Biochemist: The target is a DUF3368 domain-containing protein from Methanosarcinales: MSGVVSNAGPLIALGKLNLLHLLEKLYHNVYISKTVYEEVIVNGIRFGCIDAFRARLLIGGIIIVKEATPVMASIFDVRIDEGEIETIELAIRIDADLVLIDDWHARIEARNQGLAVKGTLGVLHSAYKSDLINFKEFEDALREIAYRDDIWISEDLCTKVLDAASASRDSSTG

The starting minibinder is: MTVEEAKKELEKNPKMMQRYKAIKEKNPGASPETLFQFLALDVELDGDGKLSESTRRGIRAARIYIASQ

Modelled complex:
């Protein structure tokens, strides 16, 4: 695996859930742009966010900050922000195996560039399928995301993922 | 890409059209954006996150087609 690049959303969400260690178990390490570092860790610490403090502990080990190279704005949907553009640019530059993004417009753009894409729900699903968390832990995480108003992932998507995983369990157990 | 072009592209991907129809049947009243997000997530979870060019074109086409409904 050449590397995994993450945008802010998955780091914030996994940090709030206290599940950042799944990134090491699934991917060994994760790269972030300097803009993502500033948003998640520097700004988050200023506002006392627990996810920022949790993520900060992983800087230099599991989470590696990389400088993004300025690139022509040719990959644009005007609905994605500068941090998302930098995340996608970094992923292209290092030929990343996977990019972690929650914003739907940015996911579409990353896919248009040929990148493999997962969001926070995809990370949790991968952890469940890899037996890094059991079904109860997976279910609890998805329900917590759906309940919280500070993780911007829709309840509908959480329910969809949980229903799909439950249906798979039911057909295998009979 | 026009709605007509999107429909033609989706006709080349009957699995994707079948997934959309199943999602729509299970979710009466869901917005086009929600239906598209469910479809895209289904495709994402079905593999390792890397998509063929044909599948990527299908997702783009689905976004346009579903939004037109």
């Amino acid at each position: 695996m050449s590397g995994v690049v993450s945008n802010a959303g998955p780091l914030i969400a996994l940090g709030k859930l206290n599940l950042l260690h799944l990134l090491e178990k699934l991917y060994h390490n994760v790269y972030i742009s300097k803009t993502v570092y500033e948003e998640v860790i520097v700004n988050g610490i200023r506002f006392g966010c627990i996810d920022a403090f949790r993520a900060r502990l992983l800087i230099g080990g599991i989470i590696i900050v990389k400088e993004a190279t300025p690139v022509m704005a040719s990959i644009f949907d005007v609905r994605i922000d500068e941090g998302e553009i930098e995340t996608i640019e970094l992923a292209i530059r290092i030929d990343a195996d996977l990019v972690l993004i929650d914003d739907w417009h940015a996911r579409i753009e990353a896919r248009n560039q040929g990148l493999a894409v997962k969001g926070t729900l995809g990370v949790l699903h991968s952890a469940y399928k890899s037996d890094l968390i059991n079904f109860k832990e997976f279910e609890d995480a998805l329900r917590e995301i759906a309940y919280r108003d500070d993780i911007w992932i829709s309840e509908d998507l959480c329910t969809k993922v949980l229903d799909a995983a439950s249906a798979s369990r039911d057909s295998s157990t009979g | 890409m026009t709605v007509e072009e999107a429909k033609k592209e989706l006709e080349k991907n009957p699995k994707m059209m079948q997934r959309y129809k199943a999602i729509k049947e299970k979710n009466p009243g869901a917005s086009p954006e929600t239906l598209f997000q469910f479809l895209a997530l289904d495709v994402e979870l079905d593999g390792d996150g890397k998509l063929s060019e044909s599948t990527r074109r299908g997702i783009r086409a689905a976004r346009i087609y579903i939004a037109s409904q």

What does the site look like?

Structural biologist: One helical stretch of the target carries W104, R107, I108, R111 and N112. A loop runs through A116 to G119, followed by helical H125, and another helix presents D156, L157, K160 and V161. Every residue we name numbered above 69 is the target's; the rest are the binder's. All structures and effects on binding here come from computer prediction, with nothing measured.

Biochemist: The first candidate is T34→L, in the binder's third helix. What does the threonine touch?

Structural biologist: The starting design has no reliable placement, so that is unknown. The swap is predicted to be beneficial, and this becomes the working design. L34 rests against D156. Leucine favors helices more than threonine does and offers more packing surface, either of which could help.

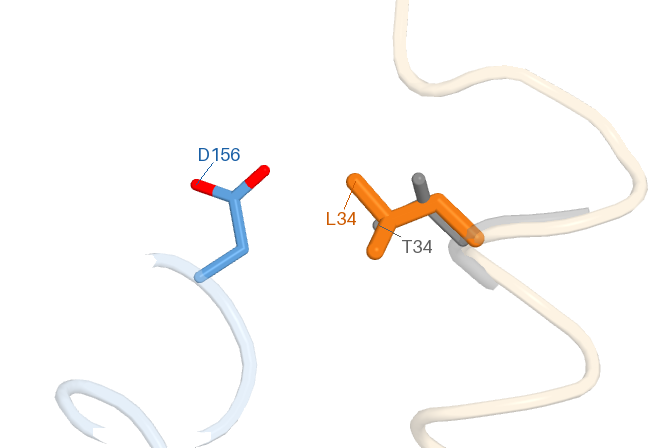
T34→L beside target D156, with the old side chain gray, the new one orange and target residues blue. The close-ups each come from a single predicted structure, whose polar contacts are dashed; the description keeps to bonds found in a majority of the models.

Biochemist: What about Q37→E + L41→V, in the same helix?

Structural biologist: Q37 lies against W104, and L41 against L157 and V161. The pair comes out behind in the prediction, without a dependable pose. Valine may fall short of that hydrophobic patch, or the new charge may be unwelcome; the two effects can't be separated.

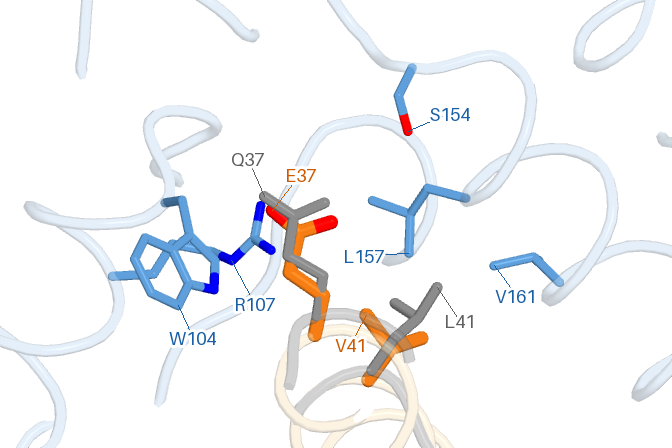
Q37→E + L41→V with target W104, L157 and V161.

Biochemist: And F38→D + R63→E?

Structural biologist: F38 covers D156, L157 and K160. R63, in the fourth helix, touches I108 and sits near the like charge of R79. This candidate is predicted to be strongly deleterious, and its placement is uncertain. Trading a ring for an acid beside D156 looks costly, though R63→E may contribute.

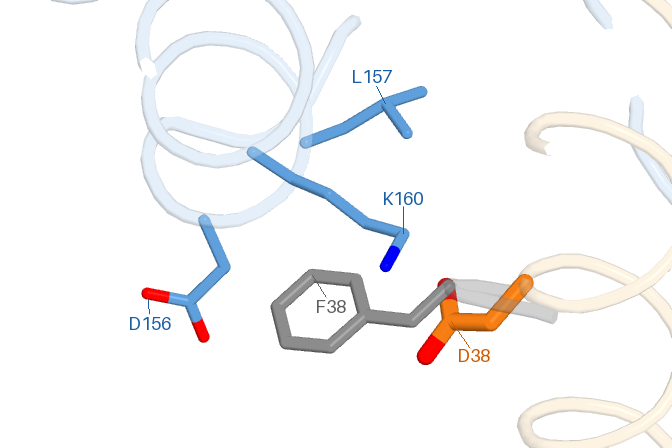
F38→D with target D156, L157 and K160.

Biochemist: How does L41→E fare alone, where leucine meets L157 and V161?

Structural biologist: It falls far behind in the prediction, and no convincing complex forms. Pressing a carboxylate against hydrophobic side chains probably costs it water without enough in return.

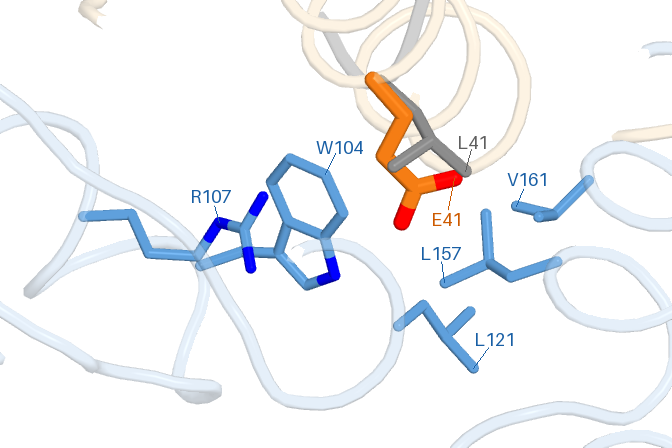
L41→E laid onto the earlier design's pose, near target L157 and V161.

Biochemist: What happens with I59→V, in the fourth helix?

Structural biologist: I59 only grazes R111. The swap is predicted to be neutral and isn't kept. Valine has no consistent target contact, and the binder's loop loses both G49's backbone hydrogen bond to V117 and K50's contact with A116. Those losses evidently needn't carry a penalty.

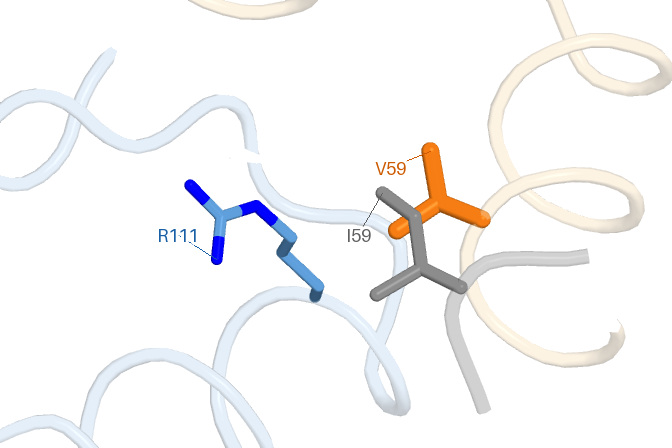
I59→V near target R111.

Biochemist: Back in the third helix, what about F36→L?

Structural biologist: The phenylalanine leans on I108. Leucine comes out behind in the prediction, with no trustworthy pose. It is still hydrophobic, so the ring's reach or flat shape may matter.

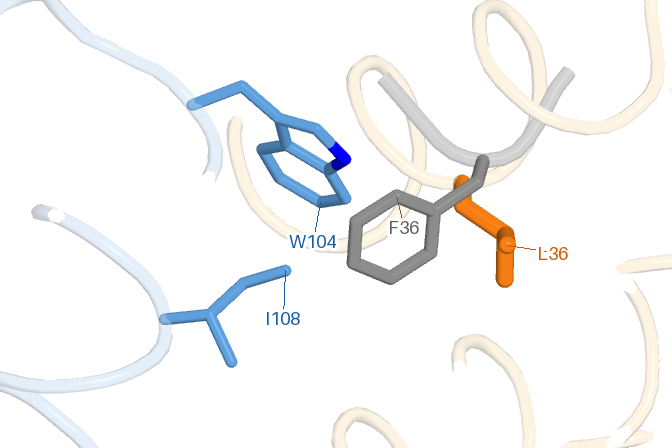
F36→L near target W104 and I108.

Biochemist: How about I59→L + R60→Q?

Structural biologist: I59 brushes R111, while R60 lies against N112 and hydrogen-bonds to it. Together the swaps come out ahead in the prediction, and both enter the working design. L59 still just brushes R111, and Q60 hardly reaches N112, so the contacts don't explain the gain. Removing positive charge near an arginine-bearing surface might help, but neither swap can be credited alone.

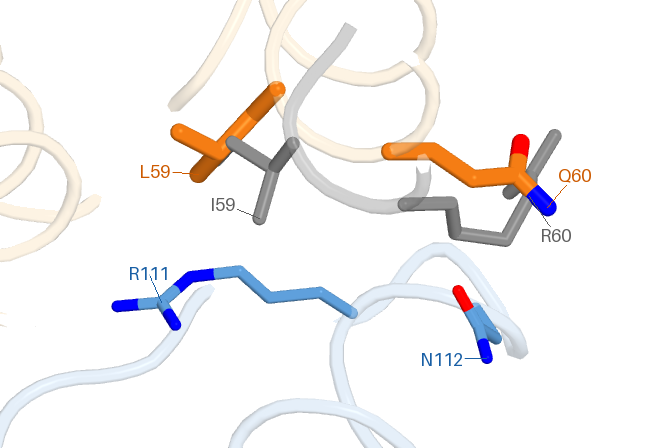
I59→L + R60→Q with target R111 and N112.

Biochemist: Now L41→E + I64→V?

Structural biologist: L41 sits on L157 and V161; I64 has no regular target contact. The predicted effect is heavily deleterious. E41 stays against that patch and forms a salt bridge with R107, while V64 stays clear of the target. Binder D48 gains contacts with K118 and S126, but L34 leaves D156, and E44 loses K118 and G119. As with L41→E alone, the likely problem is charge on a hydrophobic surface.

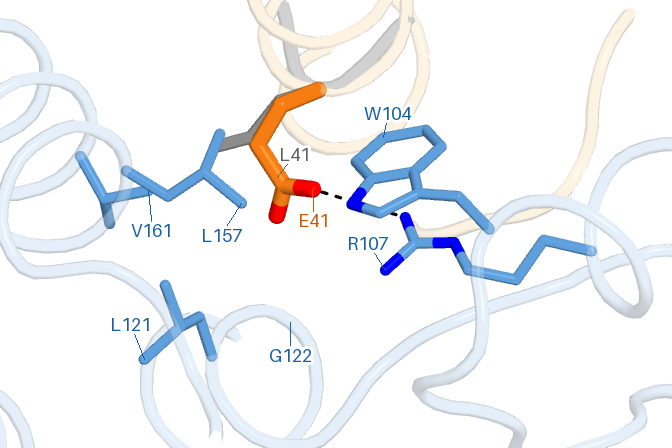
L41→E with target R107, L157 and V161.

Biochemist: What does F38→L do, given the ring's contacts with D156, L157 and K160?

Structural biologist: The prediction is essentially unchanged, so the working design keeps phenylalanine. Leucine holds L157 and K160 but not D156. Binder D42 now nestles against K160, and K50 hydrogen-bonds to the backbone of G114. A smaller hydrophobic side chain seems sufficient here.

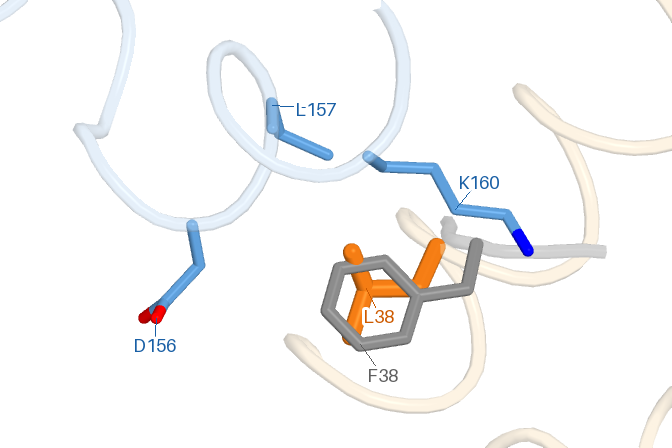
F38→L with target D156, L157 and K160.

Biochemist: And F36→Y, at the ring touching I108?

Structural biologist: That is predicted to be beneficial and is carried forward. Tyrosine keeps the I108 contact. Given the leucine result, an aromatic ring appears preferred, although no new contact accounts for the hydroxyl's advantage.

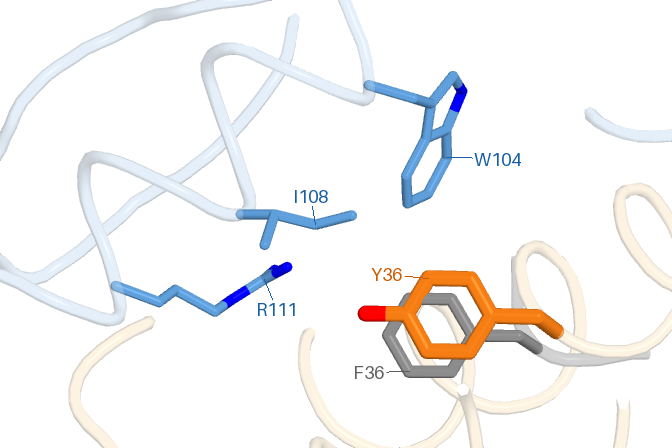
F36→Y with target W104, I108 and R111.

Biochemist: What about E44→L + L45→K, toward the end of the third helix?

Structural biologist: E44 forms salt bridges with R107 and R111, touches K118 and hydrogen-bonds to the backbone of G119. L45 lies against H125 and V161. The candidate comes out far behind in the prediction and has no settled pose. Leucine can't make those polar bonds, and lysine brings charge to a packing position; either could be responsible.

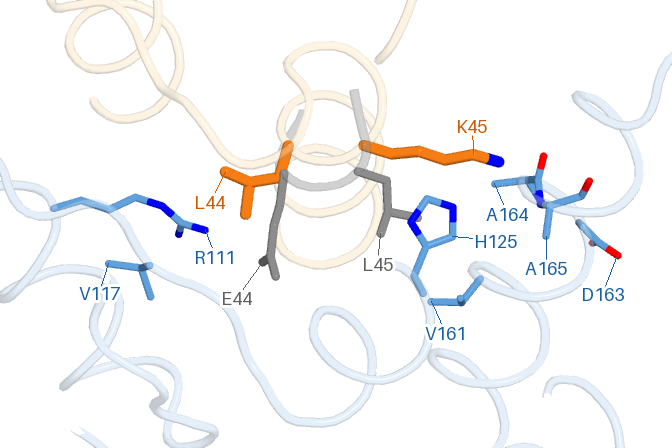
E44→L + L45→K laid onto the earlier design's pose, near target R111, H125 and V161.

Biochemist: Then L34→K + K50→P?

Structural biologist: L34 touches D156, and K50, in the loop, touches A116. A large deleterious effect is predicted. K34 does form a salt bridge with D156, and P50 still meets A116, but G49's backbone bond to V117 disappears. Proline may distort the loop, or lysine may be a poor substitute for leucine. A new salt bridge guarantees nothing.

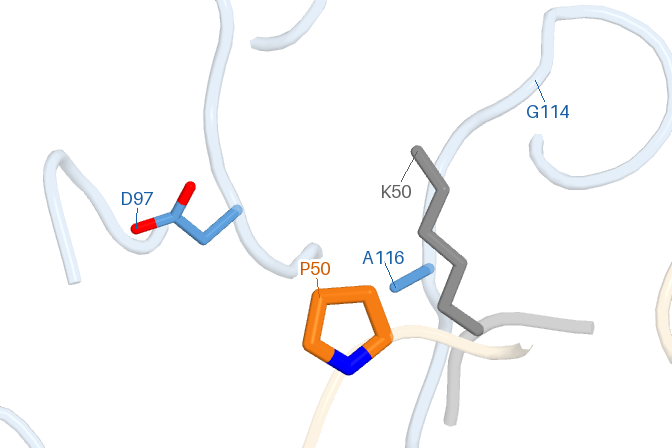
K50→P near target G114 and A116.

Biochemist: What does Q37→E do by itself, where glutamine rests on W104?

Structural biologist: The prediction puts it far behind. E37 still touches W104, and binder E33 joins it, but A40 loses W104, E44 loses K118, and the G49–V117 bond goes. With the shape nearly unchanged, the likely culprit is negative charge against the tryptophan ring.

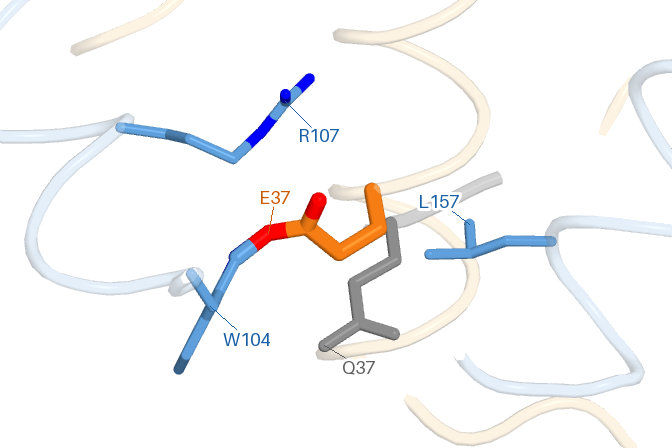
Q37→E with target W104, R107 and L157.

Biochemist: And Q37→E + K50→N, changing the residues on W104 and A116 together?

Structural biologist: This is also predicted to be strongly deleterious, and the binder can't be placed reliably. Glutamate alone could account for that, so we learn little about asparagine.

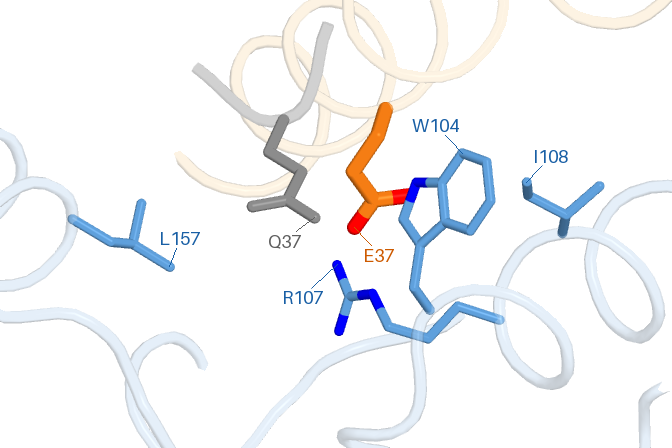
Q37→E with target W104, R107, I108 and L157.

Biochemist: How does D42→I fare?

Structural biologist: D42, in the third helix, makes a salt bridge with K160. Isoleucine comes out far behind in the prediction, leaving the pose in doubt. It can't pair with lysine, which suggests that this charge pair helps anchor the helix.

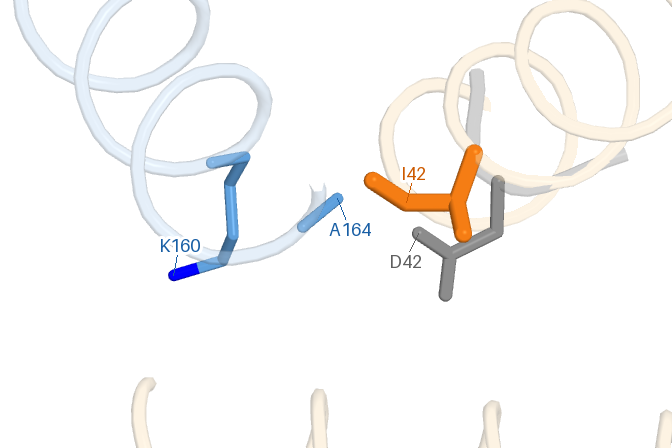
D42→I near target K160 and A164.

Biochemist: What about F38→L + A40→D?

Structural biologist: F38 spans D156, L157 and K160, and A40 touches W104. The pair comes out far ahead in the prediction and becomes the working design. L38 retains L157 and K160, while D40 forms salt bridges with both R107 and R111. Binder E33 gains W104, and L41 and D42 pack against K160, although E44 gives up R111 and K50 leaves A116. Since F38→L was neutral earlier, the aspartate probably supplies most of the benefit by pairing with both arginines.

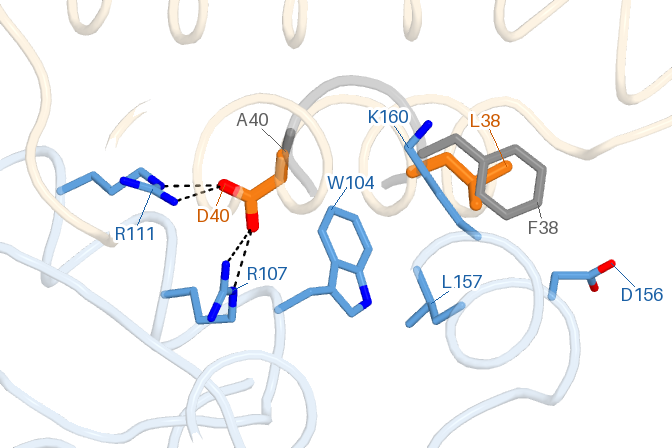
F38→L + A40→D with target R107, R111, L157 and K160.

Biochemist: And L59→F, where leucine now rests on R111?

Structural biologist: It is predicted to be markedly deleterious. The ring still contacts R111, but the G49–V117 bond is lost. Valine lost that bond without a penalty, so bulk that disturbs the neighboring packing is a more plausible cause.

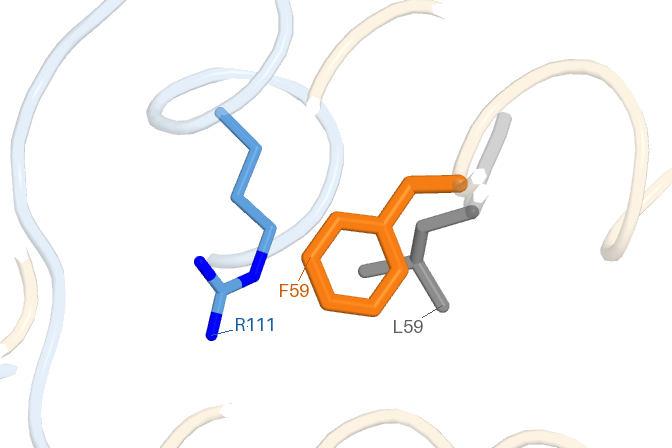
L59→F beside target R111.

Biochemist: What happens with Q18→E + D40→A?

Structural biologist: Q18, in the second helix, makes no lasting target contact, whereas D40 bridges R107 and R111. This candidate drops far behind in the prediction. E18 also stays off the target, and A40 returns to W104 without the salt bridges. K50 regains A116, but E33 and Y36 lose W104, and D48 loses its salt bridge with K118. That supports a central role for D40, though an effect of Q18→E isn't excluded.

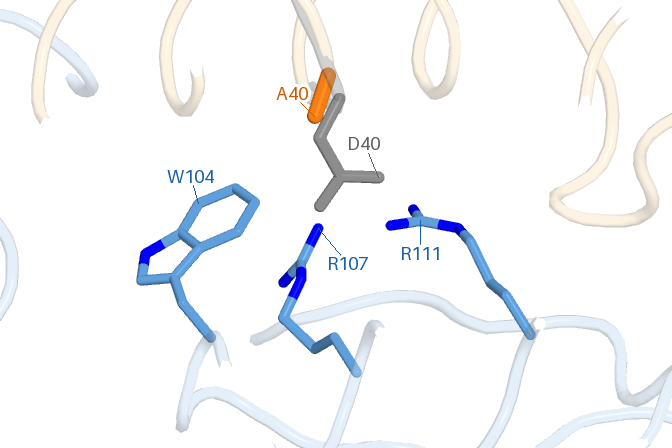
D40→A with target W104, R107 and R111.

Biochemist: Which design is best overall?

Structural biologist: The one carrying T34→L + F36→Y + F38→L + A40→D + I59→L + R60→Q. It comes out far ahead of the start in the prediction, with a confidently modelled interface. Its sequence is: MTVEEAKKELEKNPKMMQRYKAIKEKNPGASPELLYQLLDLDVELDGDGKLSESTRRGLQAARIYIASQ

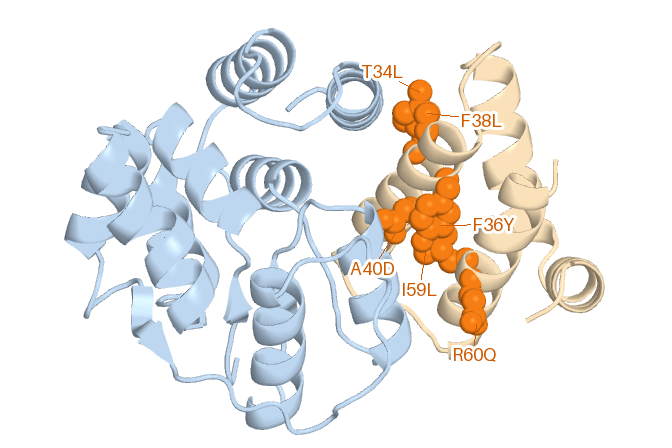
The whole final complex, target pale blue and binder pale orange, with side chains that differ from the start as orange spheres.

Biochemist: So what does this target want from a binder?

Structural biologist: The predictions favor a third helix that matches acids to the target's basic residues and uncharged side chains to its hydrophobic patches. D40 pairs with R107 and R111, D42 with K160, and E44 with R107 while also bonding to the G119 backbone. Leucines at 38, 41 and 45 cover the surface formed by L157, K160, V161 and H125, with phenylalanine also acceptable at 38 and another leucine at 34 beside D156. Around W104 and I108, they favor an aromatic residue at 36, preferably tyrosine, and neutral glutamine at 37.

Beyond that helix, D48 pairs with K118, G49 bonds to the V117 backbone, L51 and L59 rest on R111, and R63 lies against I108. Position 59 appears to suit a modest aliphatic side chain.

The predictions disfavor glutamate at 37 or 41, phenylalanine at 59, and removing the acids at 40 or 42. Aspartate at 38, leucine at 44, lysine at 34 or 45 and proline at 50 are suspect too, though each appears only in a paired swap. Negative charge seems to help where it meets arginine or lysine without displacing hydrophobic packing.